# Minibinder variants against the putative Nudix hydrolase NudL

The target was the putative Nudix hydrolase NudL from Cytophagaceae.

Target sequence: MKEMFEPIFNLHQSFMQMDSVKENARQAAVVAIIHKNDIQNTILLIKRNEYEGAHSGQMAFPGGKQELSDNDLKVTAIREVKEEIGIDVPYDALKAMEPVWVMVSNYWVQPYFVVLEEKQNYVLDKREINRIFEIPVSHFQDSSQLKAHQLTIQNETYWAPQFEFEGEVIWGATALFLYQLFHLKIGELTL

Starting binder sequence: MDLSKIKNFYDASEEELKSLVKAVIAVADIFPQDDDLSYEERVQKAYDLGLRLYREIVEKHKQ

All structures and effects on binding described here came from computational prediction, and none was measured in an experiment.

Design 1. L3D was made in the starting binder, the first template, where loop residue L3 lay against target I8. The mutation was predicted to weaken binding greatly and was dropped. No reliable bound arrangement emerged, so new contacts could not be assigned. A short, charged aspartate was probably a poor replacement for leucine beside a hydrophobic side chain.

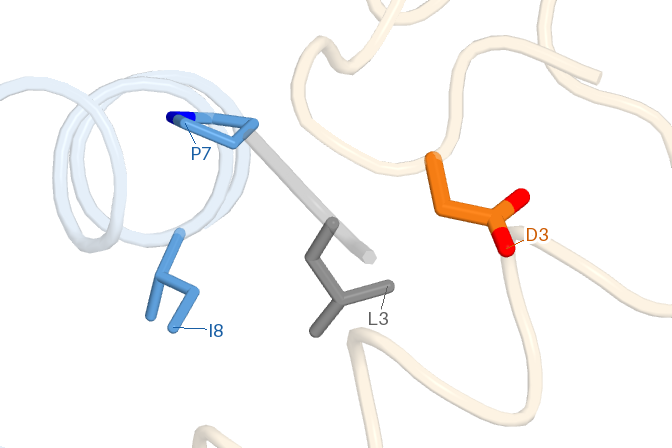
L3D laid onto the template's pose near target P7 and I8, with the old side chain in gray, the new one in orange and target residues in blue. In every panel, a dashed line is a polar contact in that particular model; the text counts only contacts that most of the models share.

Design 2. L49V shortened a side chain in the binder's second helix that rested on target W101. It was predicted to strengthen binding, and this design became the template. V49 kept the W101 contact. Elsewhere, binder L20 and Y54 reached target L11 and binder V27 reached target P161, while binder F9 lost target S14. The smaller side chain may have let the binder settle more closely against the target.

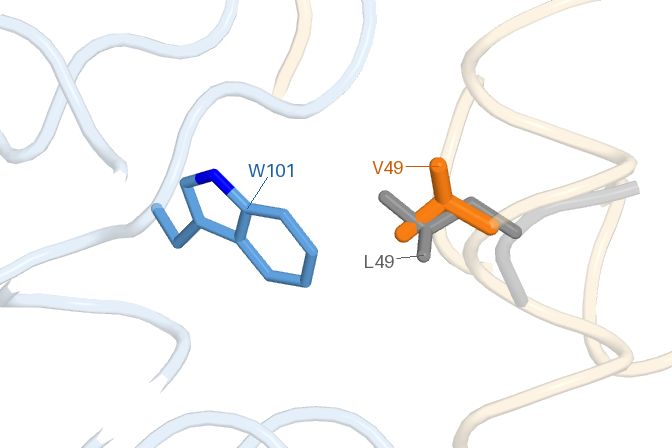
L49V beside target W101.

Design 3. L3F/V49I enlarged two hydrophobic residues: L3, which now touched target I8 and Y158, and V49, which touched target W101. The pair was predicted to weaken binding and was not kept. F3 retained both partners and added target P7, and binder F9 regained target S14, but I49 only grazed W101. Poorer packing at position 49 was a plausible cause, although the two mutations were not tested separately.

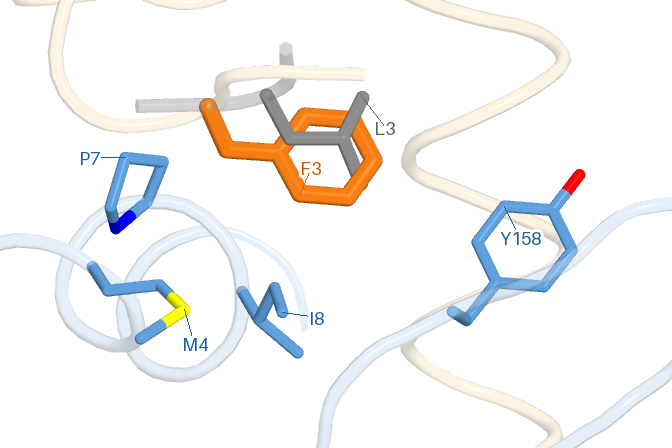
L3F with target M4, P7, I8 and Y158.

Design 4. Q44M replaced a glutamine in the second helix that formed a hydrogen bond with target Q154. Predicted binding weakened sharply, and the template stayed as it was. The binder could not be placed on the target with confidence. Methionine is close to glutamine in size but has no amide, which suggested that the polar pairing mattered.

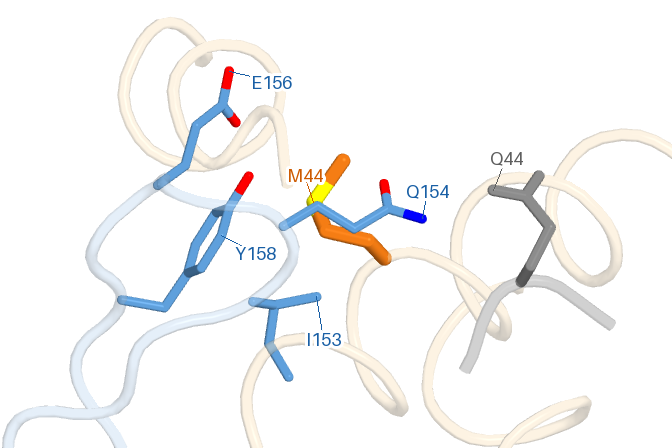
Q44M superimposed on the template's pose, with target I153, Q154, E156 and Y158.

Design 5. K22T/D34W changed two charged residues. K22, in the first helix, lay along target I153 and Y158, hydrogen-bonded to Q154 and formed a salt bridge with E156. D34, in the loop between the helices, formed salt bridges with target R26 and K65. The combination was predicted to weaken binding greatly and was discarded. It gave no dependable complex. Removing complementary charges at two separate sites was probably costly, but the share of each mutation was unknown.

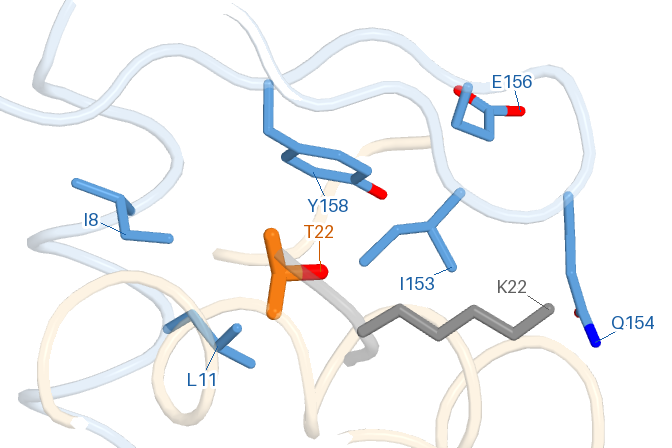
K22T with target I8, L11, I153, Q154, E156 and Y158.

Design 6. Q44H put a histidine in place of the glutamine that hydrogen-bonded to target Q154. This was predicted to weaken binding severely, so Q44 remained. The modelled placement was too uncertain to read contacts from. Histidine can form hydrogen bonds, so this result, together with Q44M, suggested a need for the particular reach and geometry of the glutamine amide.

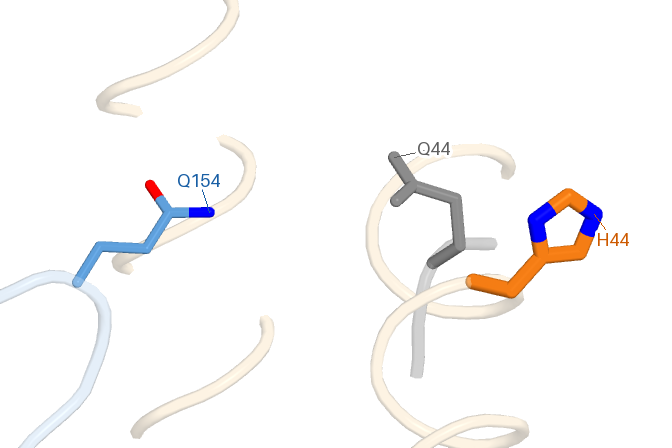
Q44H beside target Q154.

Design 7. A23I enlarged an alanine in the first helix that sat against target I8 and Y158. A large weakening of binding was predicted, and the mutation was dropped. No trustworthy bound structure was obtained. The alanine methyl group probably filled the available space, leaving no room for a branched side chain even in hydrophobic surroundings.

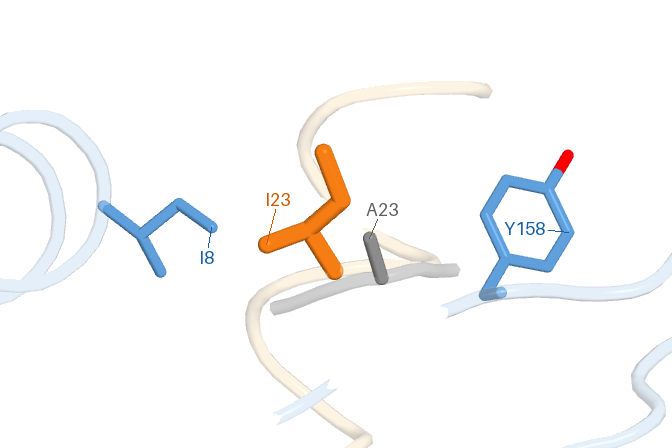
A23I with target I8 and Y158.

Design 8. L20V shortened a leucine in the first helix that contacted P7, I8 and L11 on a target helix. It was predicted to weaken binding greatly and was not carried forward. The binder's position on the target became uncertain. Valine may have been too short to span this patch, and it also favors helices less than leucine does. The same substitution had helped at position 49, so its effect evidently depended on the surroundings.

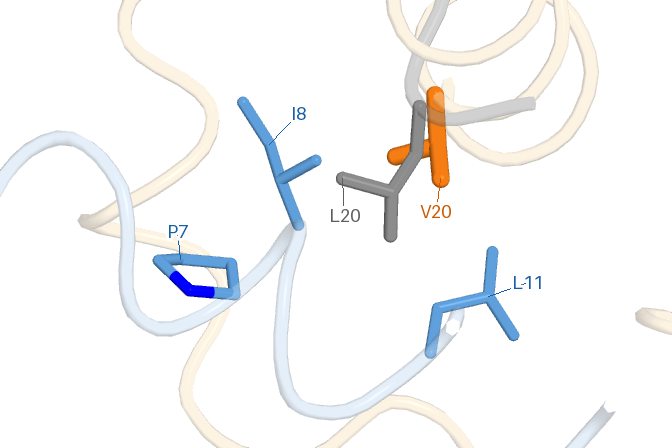
L20V overlaid on the template's pose, with target P7, I8 and L11.

Design 9. A46L/I57F added bulk at two sites in the second helix. A46 touched target M103, and I57 touched target S14, F15 and M18. Together the mutations were predicted to weaken binding by a wide margin, leaving the template unchanged. There was no reliable complex to inspect. Crowding at either site could have held the helix away from the target.

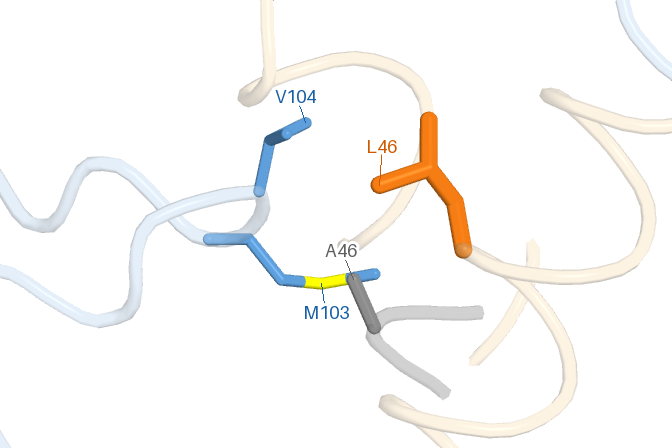
A46L with target M103 and V104.

Design 10. S19M replaced a serine in the first helix that made only light contact with target E156 and Y158. The mutation was predicted to weaken binding and was set aside. M19 merely brushed Y158. Binder P32 and Y54 gained contacts with target Y51 and F15, respectively, but binder K22 lost its hydrogen bond to target Q154, and binder A23 and A26 lost their packing against target Y158 and I153. Methionine seemed to disturb the seating of the first helix while adding little itself.

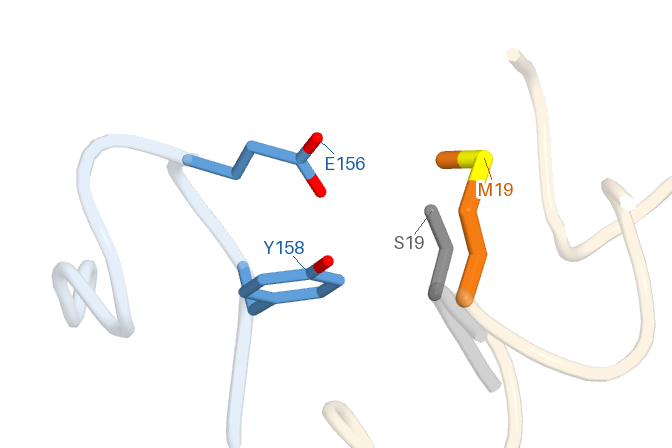
S19M near target E156 and Y158.

Design 11. F9W/I25A altered binder F9, a loop residue lying on target N10 and L11, and I25, which met target M103 from the first helix. Binding was predicted to weaken, and neither mutation was kept. W9 held the earlier contacts and added packing and a hydrogen bond with target S14, whereas A25 scarcely reached target M103 and V104. Binder A28 and D29 gained contacts, but binder A26 lost target L151, and binder V27 lost target I8 and A160. The loss of hydrophobic packing along the first helix may have outweighed the gains, though neither mutation was isolated.

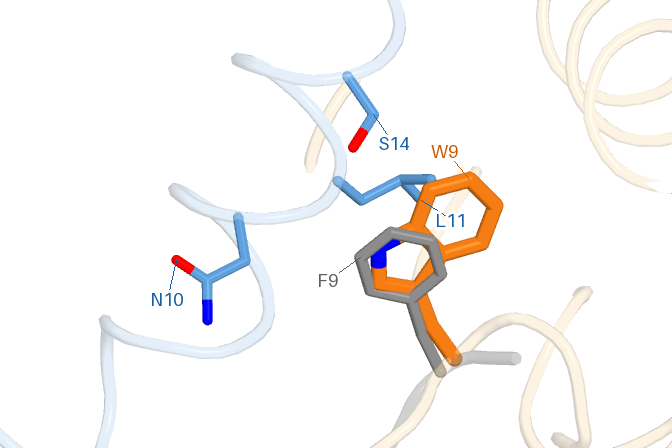
F9W with target N10, L11 and S14.

Design 12. I30G removed a side chain in the loop between the helices that lay against target Q58, G172 and A173. It was predicted to strengthen binding greatly, and the design became the template, now carrying L49V/I30G. The G30 backbone hydrogen-bonded to target H55, and neighboring D29 formed a backbone-to-backbone hydrogen bond with target A173. Binder F9 and V43 gained target S14 and I153, respectively, while binder L3 lost target I8 and binder D34 lost its salt bridge to target R26. Glycine's small size and flexibility probably let the loop bring its backbone within hydrogen-bonding distance of the target.

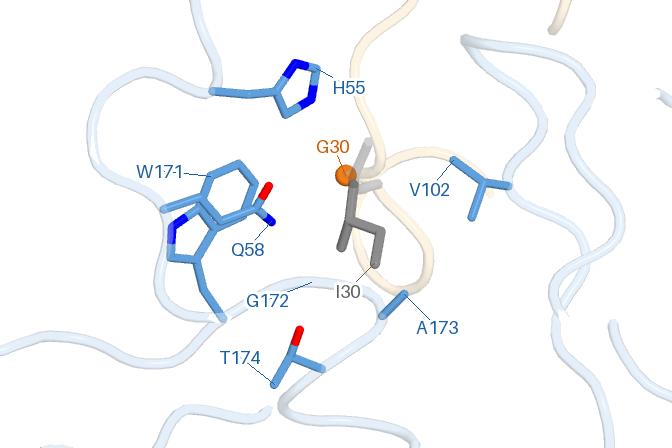
I30G with target H55, Q58, W171, G172 and A173 among the surrounding residues.

Design 13. I6A/V27M changed loop residue I6, which only skimmed target P7, and V27 in the first helix, which contacted target I8, A160, P161 and L176. Predicted binding was essentially unchanged, and the template was retained. A6 had no consistent target contact, while M27 kept the valine's partners and added target F9 and H12. Among other shifts, binder K22 lost its salt bridge to target E156, and binder E16 came close to that same negative charge. Extra packing may have been offset by less favorable electrostatics.

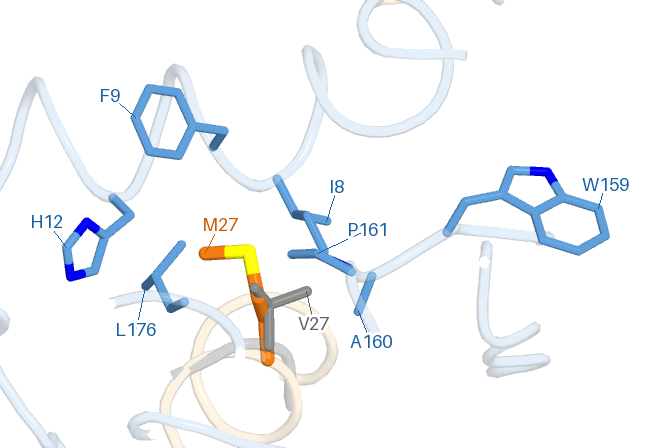
V27M with target I8, F9, H12, W159, A160, P161 and L176.

Design 14. R42A/I57L changed two residues of the second helix. R42 rested on target V104, and I57 on target S14, F15 and M18. The pair was predicted to strengthen binding, and both mutations entered the template. A42 hardly touched V104, and L57 kept the isoleucine's partners. Binder D34 recovered its salt bridge to target R26 and gained a hydrogen bond to target Y107, while binder V24 lost target F15. Removing the arginine may have freed the acidic loop to engage the target, or leucine may have suited the helix better, but neither could be credited alone.

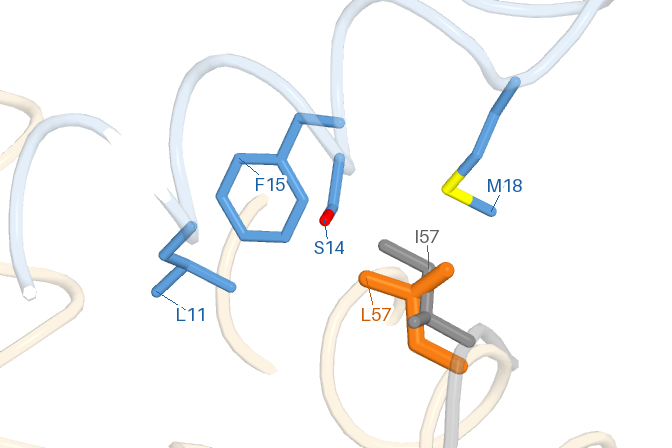
I57L with target L11, S14, F15 and M18.

Design 15. V43Y/L53F introduced two aromatic rings into the second helix, where V43 touched target I153 and L53 touched target F15, M18 and W101. This design was predicted to weaken binding and was not adopted. Both residues kept their partners, with Y43 adding target Q154 and F53 adding target V21. However, binder K22 lost its packing against target I153 and Q154, and binder L20 lost target L11. The tyrosine may have competed with K22 for the same surface, although a cost from F53 could not be excluded.

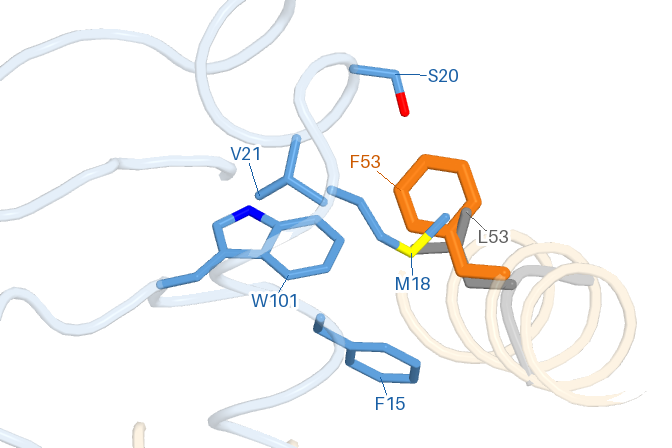
L53F with target F15, M18, S20, V21 and W101.

Design 16. L53G removed the leucine side chain that lay against target F15, M18 and W101. It was predicted to weaken binding, so L53 stayed. G53 made only marginal contact with F15 and M18 and none with W101. Glycine probably left this hydrophobic patch poorly covered and may also have loosened the helix, a different setting from the loop around position 30.

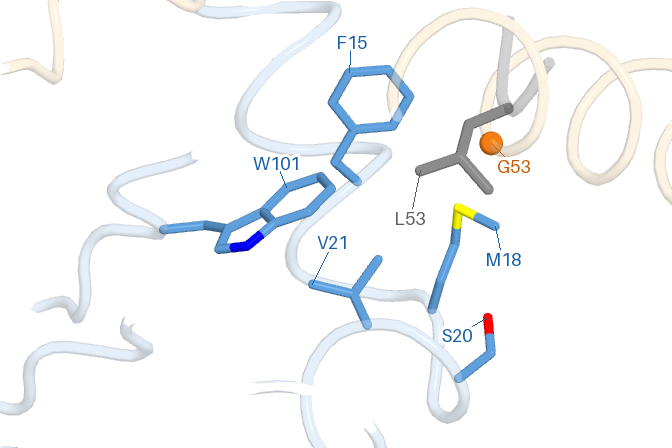
L53G with target F15, M18, S20, V21 and W101.

Design 17. A28M/P32T changed A28, at the end of the first helix, and P32 in the following loop. A28 lightly touched target H12, V100 through M103, A173 and L176, while P32 rested on target H55. Binding was predicted to stay about the same, and the template was kept. M28 packed against target F9, H12, V100 and L176, but T32 made only glancing contacts, and binder K22 lost its packing against target I153 and Q154. A gain from filling the space at position 28 may have been cancelled by these losses.

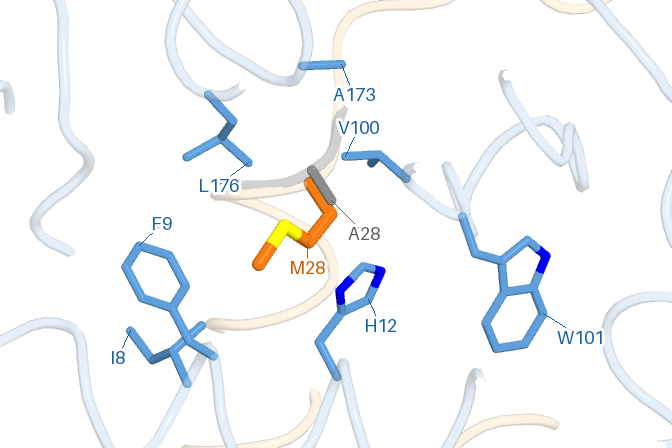
A28M with target I8, F9, H12, V100, W101, A173 and L176.

The best design overall was design 14, which carried I30G/R42A/L49V/I57L. It was predicted to bind far more strongly than the starting binder, and its interface was modelled with confidence.

Final binder sequence: MDLSKIKNFYDASEEELKSLVKAVIAVADGFPQDDDLSYEEAVQKAYDVGLRLYRELVEKHKQ

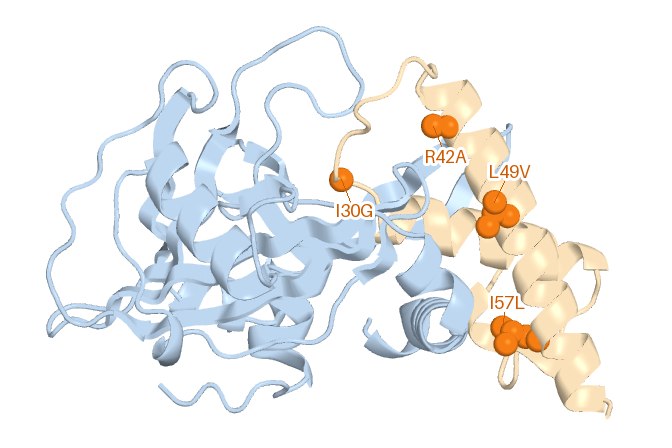
The whole final complex, with the target in pale blue, the binder in pale orange and the side chains that differ from the start as orange spheres.

Against this target, the predictions favored a closely fitted hydrophobic face on the binder's first helix. That meant leucine at position 20 across target P7, I8 and L11, and a small alanine at 23 against target I8 and Y158, with binder V24, I25, A26 and V27 continuing the surface. Beside it, they favored glutamine at 44 for its hydrogen bond to target Q154. Lysine at 22, paired with target Q154 and E156, also appeared important, although it was never mutated alone.

In the connecting loop, the predictions favored glycine at 30, whose backbone hydrogen-bonded to target Q58 in the final model. That model also placed binder F31 against target strand residues including V102, Y107 and V109, and the acidic D34 against target R26 and K65. In the second helix, the preference was for moderate aliphatic side chains: valine at 49, leucine at 53 on target F15, M18 and W101, and leucine at 57 together with alanine at 42.

The predictions disfavored a negative charge at binder position 3, methionine at 19, added bulk at 23, shorter side chains at 20 or 53, and loss of the amide at 44. No design that introduced a large aromatic residue improved on its template, though each carried a second mutation. Added side-chain contacts generally brought no predicted benefit when the first helix lost its own contacts in exchange.